Designing a minibinder against formate dehydrogenase subunit delta

The binder covered a mostly helical surface on formate dehydrogenase subunit delta from Actinomycetota, where methionines and other greasy side chains lay among polar and charged ones.

Target sequence: MSDPATLVRMVNQIAANVAHHPHDQAVAEITKHLRATWPLSMRVDLVAYVDGGGLDLTPLAADAAEQLRVGDAKP

Starting binder, 76 residues: GVSLEELFAAIYHLARLAEGDPRDPREVERIRREARGWPRRDRRYLREAVRIFRDRAKDRRAYLILRELLRELERD

Computed backbone of the complex, before any changes:
């Protein structure tokens, strides 16, 4: 199980890399990166942390995690 | 700073390696060399990803390759 603090730091770093893009584009870019490179278990751990409050996520990173949840729930 | 494309390509290659896909070992060395020029926070992201991928590697060869890469990244 990945340490939640590590996952939060990682997604916040990706969010920072695209923060100058329009919001919806940046959210899509973060989500695409996570799906392409993070194993499912790692993505599940991030979503679980967000469900528990997600206190240290920036707004952009939190929106990407929510989009990730919706996409991963699809069959 | 490093572009999202450069970061994505490096992380994707290592993720595939960790999942057991055959990968050119010269690519791992190229990633190591290129990362030396990355900003500190991008290098930190790479290091943290490699640690997780090592711990979840599907086979011993991938584990050992990622372990060595992590040791080198920690030295820098």
């Amino acid at each position: 199980m990945s340490d939640p603090a590590t996952l939060v730091r990682m997604v916040n770093q990706i969010a920072a890399n695209v923060a100058h893009h329009p919001h919806d584009q940046a959210v899509a870019e973060i989500t695409k990166h996570l799906r392409a490179t993070w194993p499912l278990s790692m993505r599940v751990d991030l979503v679980a942390y967000v469900d528990g409050g997600g206190l240290d996520l920036t707004p952009l990173a939190a929106d990407a995690a929510e989009q990730l949840r919706v996409g991963d729930a699809k069959p | 700073g490093v572009s999202l494309e450069e970061l994505f390509a490096a992380i994707y290659h290592l993720a595939r390696l960790a999942e057991g896909d055959p990968r050119d070992p010269r690519e791992v060395e190229r990633i190591r060399r290129e990362a030396r020029g990355w900003p500190r926070r991008d290098r930190r992201y790479l290091r943290e990803a490699v640690r997780i991928f090592r711990d979840r590697a599907k086979d011993r060869r991938a584990y050992l390759i990622l372990r060595e890469l992590l040791r080198e990244l920690e030295r820098d």

The binder's first helix lay against target H33, A36 and T37, while its third ran across target R9, M10, Q13, I14 and M42. All structures and changes in binding were predicted computationally, and none was confirmed by measurement. Each mutant was compared with the parent sequence, meaning the best design up to that point.

1. A15L, D42Y and Y45Q were scored together, and the predicted verdict was strongly detrimental. The mutant could not be placed reliably on the target. In the parent, binder A15 had touched target T37, binder D42 had grazed target N17, and binder Y45 had hydrogen-bonded to target H33 and W38. Losing that well-connected tyrosine was a plausible cause, though it was not isolated.

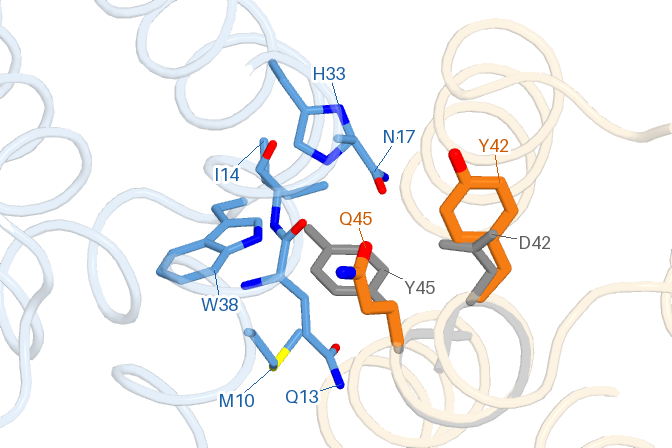
Y45Q and D42Y laid onto the parent's pose near target M10, N17, H33 and W38, with old side chains gray, new ones orange and target residues blue. Each close-up shows one of several predicted models, with close polar atoms joined by dashes; the text follows the consensus of the predictions, so the two can differ.

2. For R41K, the model expected binding to hold. The third-helix arginine had only brushed target Q13, and lysine brushed Q13 and N17. Trading one long, positive side chain for another apparently mattered little at the rim, and the parent stayed.

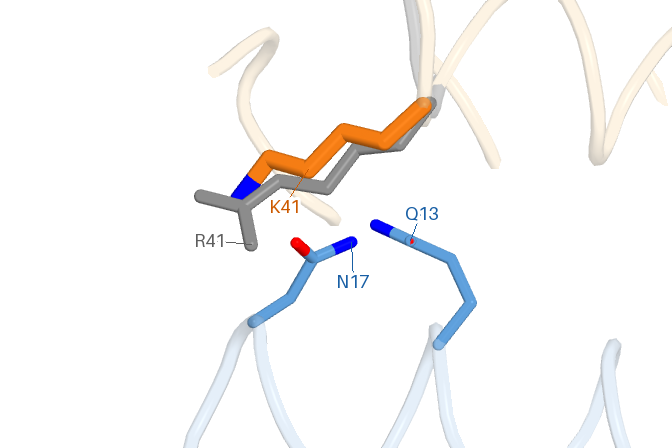
R41K beside target Q13 and N17.

3. With D42K, R51K and F53Y, the binder appeared to bind less tightly in the prediction. Its position became uncertain. These third-helix residues had made little contact: D42 grazed target N17, F53 grazed target T37 and P39, and R51 had no steady partner. The contacts did not explain the loss.

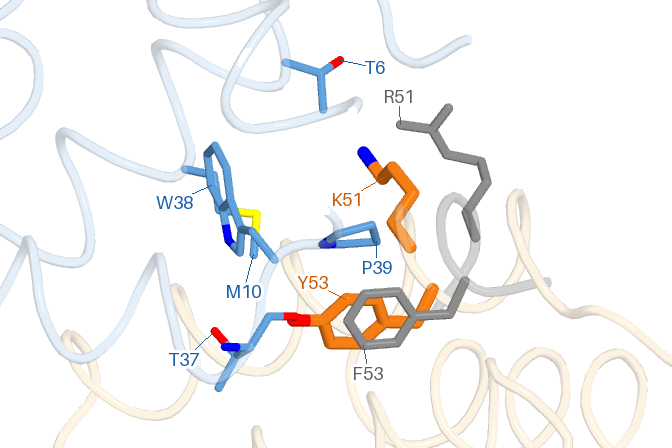
F53Y and R51K with target T6, M10, T37, W38 and P39.

4. The computed verdict on D42E, A49F and R51E was strongly detrimental. No dependable arrangement of the complex emerged. Binder A49 had sat just within reach of target M10, so a phenylalanine may have been too bulky there, although either glutamate could have contributed.

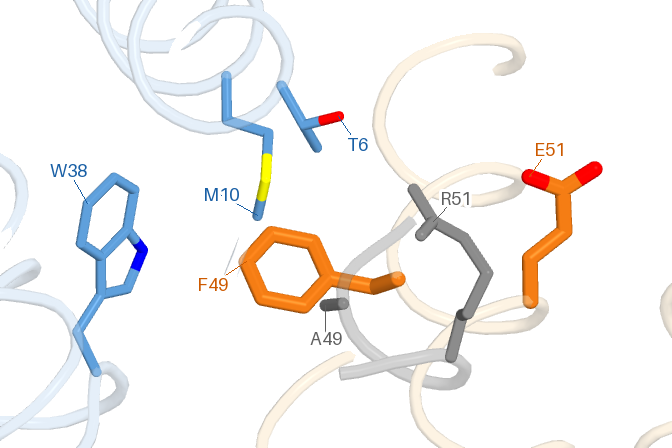
A49F and R51E with target T6, M10 and W38.

5. For G1H, A15R and Q in place of R41 (R41Q), the model expected binding to rise. At the binder's tip, histidine touched and hydrogen-bonded to target N17, where glycine had had no steady partner. Binder R15 kept alanine's contact with target T37, reached P39, and hydrogen-bonded to the backbone of R35, A36 and W38, despite the like charge of target R43 nearby. Binder Q41 still only skimmed target Q13. Arginine suits exposed backbone carbonyls, but no single replacement could be credited. This became the parent sequence.

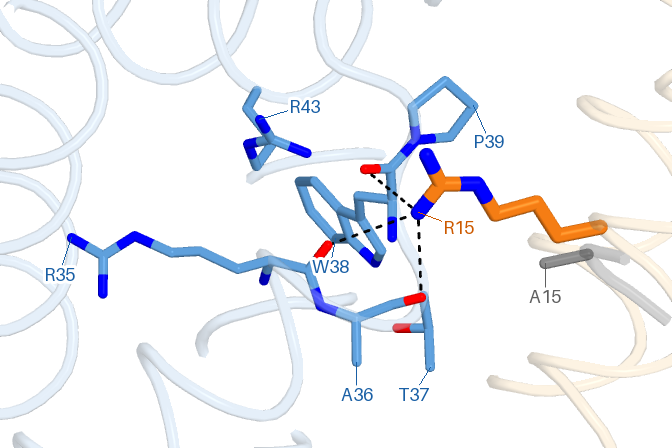
A15R with target R35, A36, T37, W38, P39 and R43.

6. With L4W, Y12W and Y45F, predicted binding was much weaker. The model could not settle on a placement. Binder L4 had nestled against target I14, V18 and E29, while binder Y12 had only skirted target A36 and T37. Tryptophan may have crowded the leucine's site, and phenylalanine lacked the hydrogen-bonding hydroxyl of binder Y45.

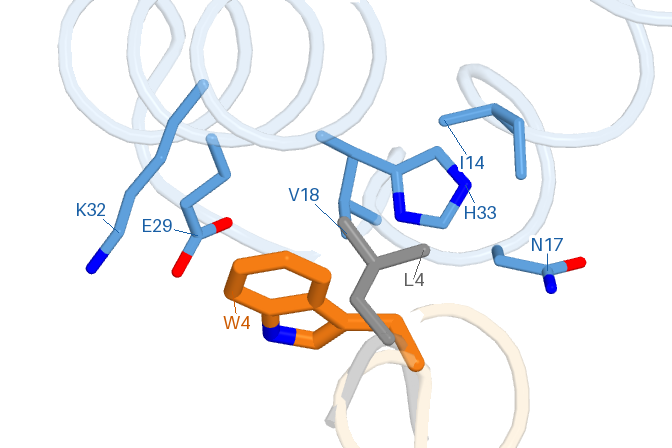
L4W laid onto the parent's pose among target I14, V18, E29 and H33.

7. L7K, R15A and I52Y drew a predicted verdict of strongly detrimental. The binder's position was again unresolved. Its L7 had rested on target H33, its R15 had bonded to the target backbone, and its I52 had met target M10 and M42. Added charge, lost hydrogen bonds or extra bulk could each have been responsible.

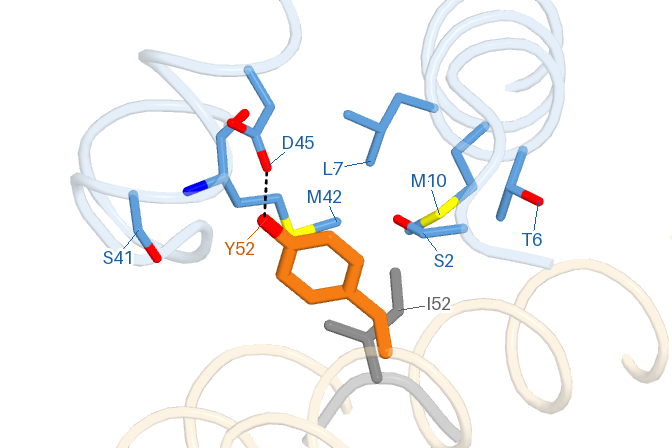
I52Y near target T6, L7, M10 and M42.

8. For Y12W alone, the model expected binding to fall. Both rings made only glancing contact with target A36 and T37, and binder L7 lost its contact with target H33. The larger ring gained nothing and may have nudged the first helix.

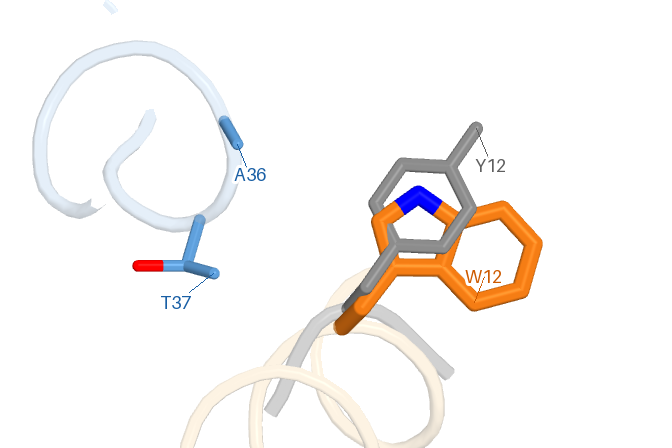
Y12W beside target A36 and T37.

9. With I52V, the modelled binder appeared to bind far less tightly. Isoleucine had reached both target M10 and M42, whereas valine, one carbon smaller, kept only M42. Binder L4 also lost target V18, and binder D42 lost a hydrogen bond to target N17. Valine may have filled this greasy patch too poorly to keep the binder well seated.

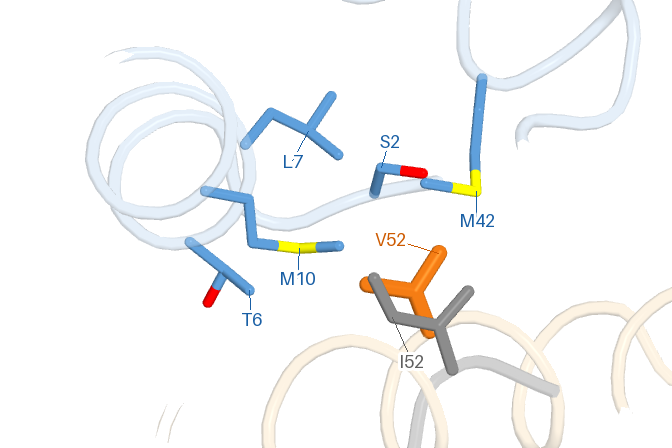
I52V near target T6, L7, M10 and M42.

10. Scoring R15A, Q41R and D42T gave a strongly detrimental prediction. Binder A15 barely reached target T37 and had none of arginine's backbone hydrogen bonds. Binder T42 lost aspartate's hydrogen bond to target N17, while position 41 stayed marginal. The missing polar links offered a likely explanation, though their shares could not be separated.

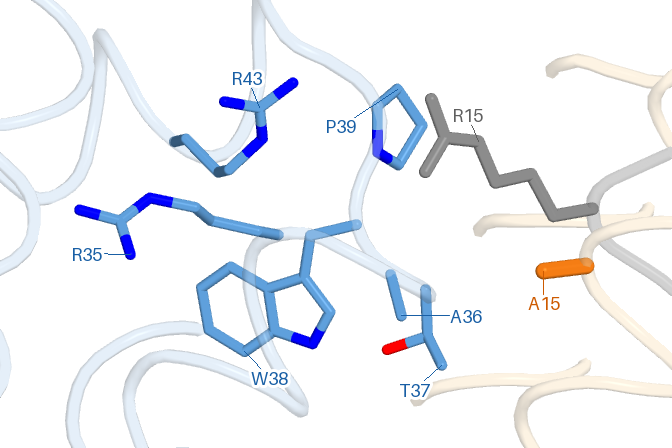
R15A with target R35, A36, T37, W38, P39 and R43.

11. For F8G, the model expected binding to rise sharply. The first-helix phenylalanine had leaned on target A36 and T37, whereas glycine scarcely met H33 and T37. Elsewhere, binder V2 gained a backbone hydrogen bond to target N17, binder L4 reached N17 too, and binder Y45 settled against target H33. Binder L7 lost that histidine, and binder R15 lost some backbone bonds. Removing the ring may have let the helices seat better, even though glycine usually destabilizes a helix. This mutant became the parent sequence.

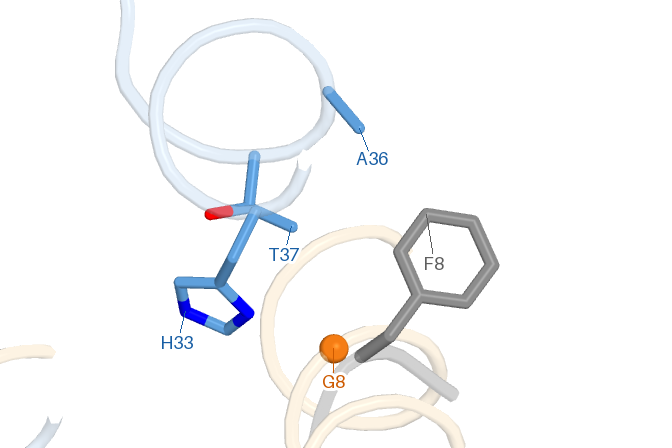
F8G beside target H33, A36 and T37.

12. With E48D, the binder appeared to bind about as tightly in the model. Like glutamate, the shorter aspartate touched target T6 and M10 and formed a salt bridge with target R9. Either acid seemed adequate. Binder I52 lost target M10 without an overall penalty, so that contact alone probably did not explain the valine result. The parent was kept.

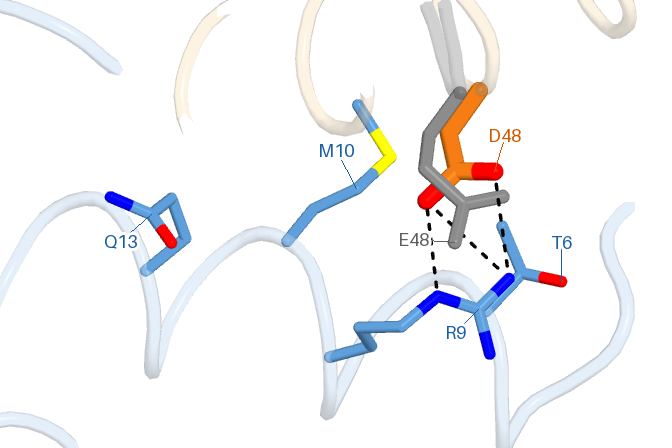
E48D with target T6, R9, M10 and Q13.

13. The predicted verdict on Q41G, E48D and R56M was beneficial. Binder G41 just brushed target Q13, where glutamine had had no steady contact, and binder D48 kept the salt bridge to target R9. At binder position 56, arginine had touched target M42 and hydrogen-bonded to S2 and S41; methionine instead lay against target P39, a good nonpolar match. Binder I52 again lost target M10. Since E48D alone had been neutral, the gain probably involved one or both of the other replacements. All three were carried forward.

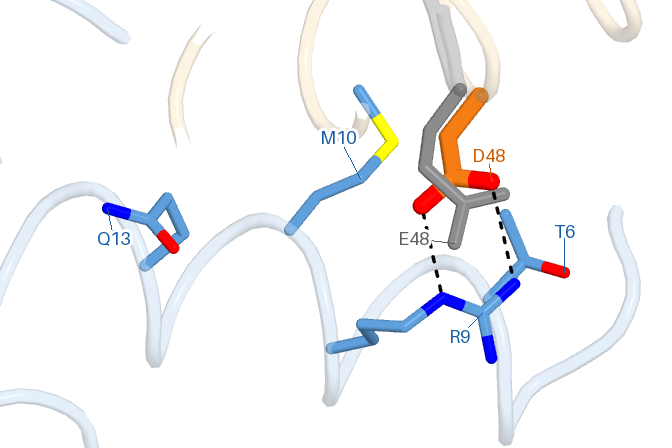
E48D with target T6, R9, M10 and Q13.

14. For D48E, A49R and F53W, the model expected binding to fall steeply. It found no trustworthy placement. Glutamate had already worked at binder position 48, so suspicion fell on the bulkier replacements. Binder A49 had sat close to target M10, and binder F53 had rested on target P39, perhaps with little room to spare.

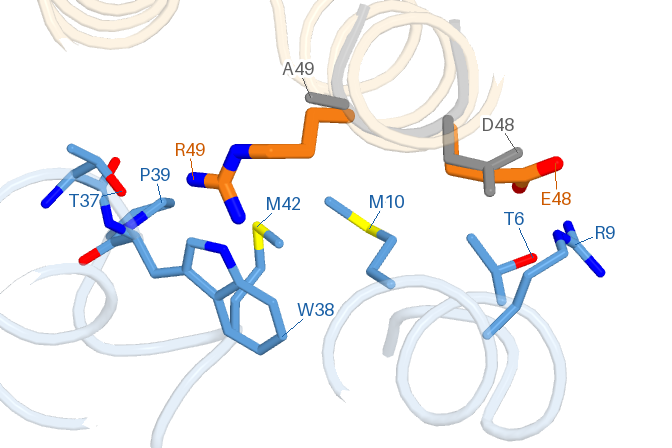
D48E and A49R laid onto the parent's pose near target T6, R9, M10 and M42.

15. With Y45F alone, predicted binding was much weaker. Phenylalanine still lay against target M10, Q13 and I14, but lost tyrosine's contact with H33 and its hydrogen bonds to H33 and W38. Binder L4 also slipped away from target V18 and E29. Only a hydroxyl had been removed, which suggested that this group anchored the interface.

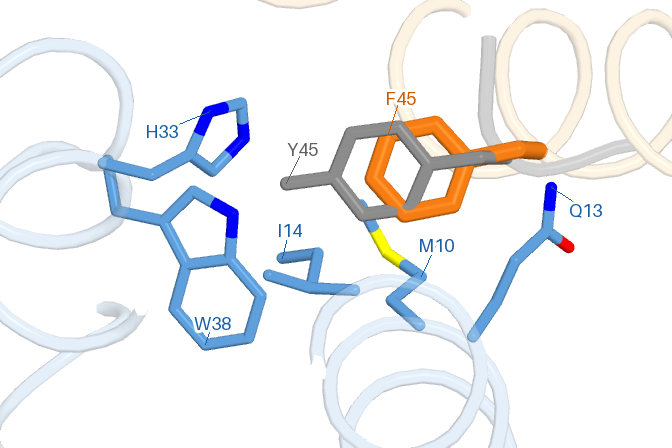
Y45F among target M10, Q13, I14, H33 and W38.

16. L4V, Y45H and I52F were scored as strongly detrimental to predicted binding. The complex had no reliable geometry. Valine shortened binder L4's reach toward target I14, V18 and E29, and phenylalanine added bulk beside target M42. Histidine can hydrogen-bond, but may have been too short to reach the partners of binder Y45. None of these effects was isolated.

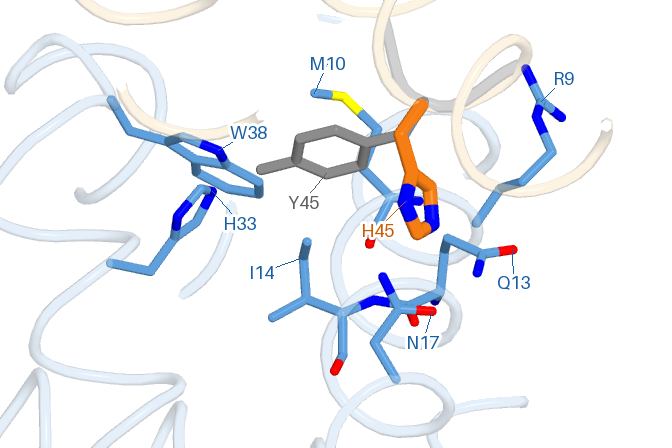
Y45H laid onto the parent's pose near target M10, Q13, I14, H33 and W38.

The best design was mutant 13, which carried G1H, F8G, A15R, R41G, E48D and R56M. Its interface was modelled with confidence, and its predicted binding was far better than that of the starting binder.

Final sequence: HVSLEELGAAIYHLRRLAEGDPRDPREVERIRREARGWPRGDRRYLRDAVRIFRDMAKDRRAYLILRELLRELERD

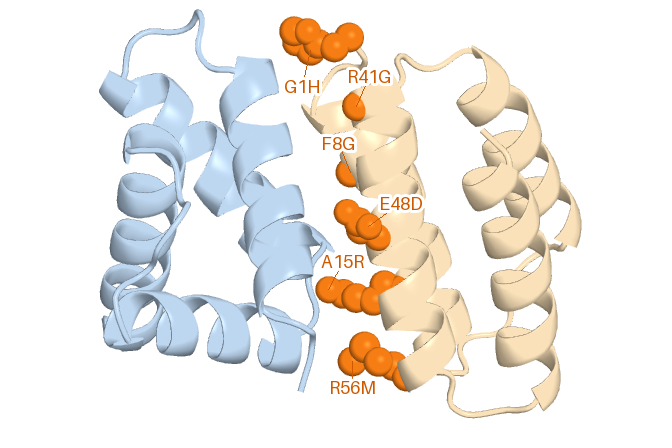
The final complex, with the target pale blue, the binder pale orange and side chains that differ from the start as orange spheres.

For this target, the predictions favored a tyrosine at binder position 45, with its ring against target M10, Q13 and I14 and its hydroxyl bonded to H33 and W38. They also favored isoleucine at binder 52 beside target M42, glycine over phenylalanine at binder 8, and either acid at binder 48 opposite target R9.

Support was less direct for residues changed only in groups: binder L4 against target I14, V18 and E29, binder H1 and D42 bonding to target N17, binder R15 bonding to the backbone around target T37, and binder F53 and M56 on target P39. Binder position 41 tolerated varied side chains.

The predictions argued against removing the hydroxyl at binder 45, trimming 52 to valine or enlarging 12 to tryptophan, and more tentatively against large residues at 49.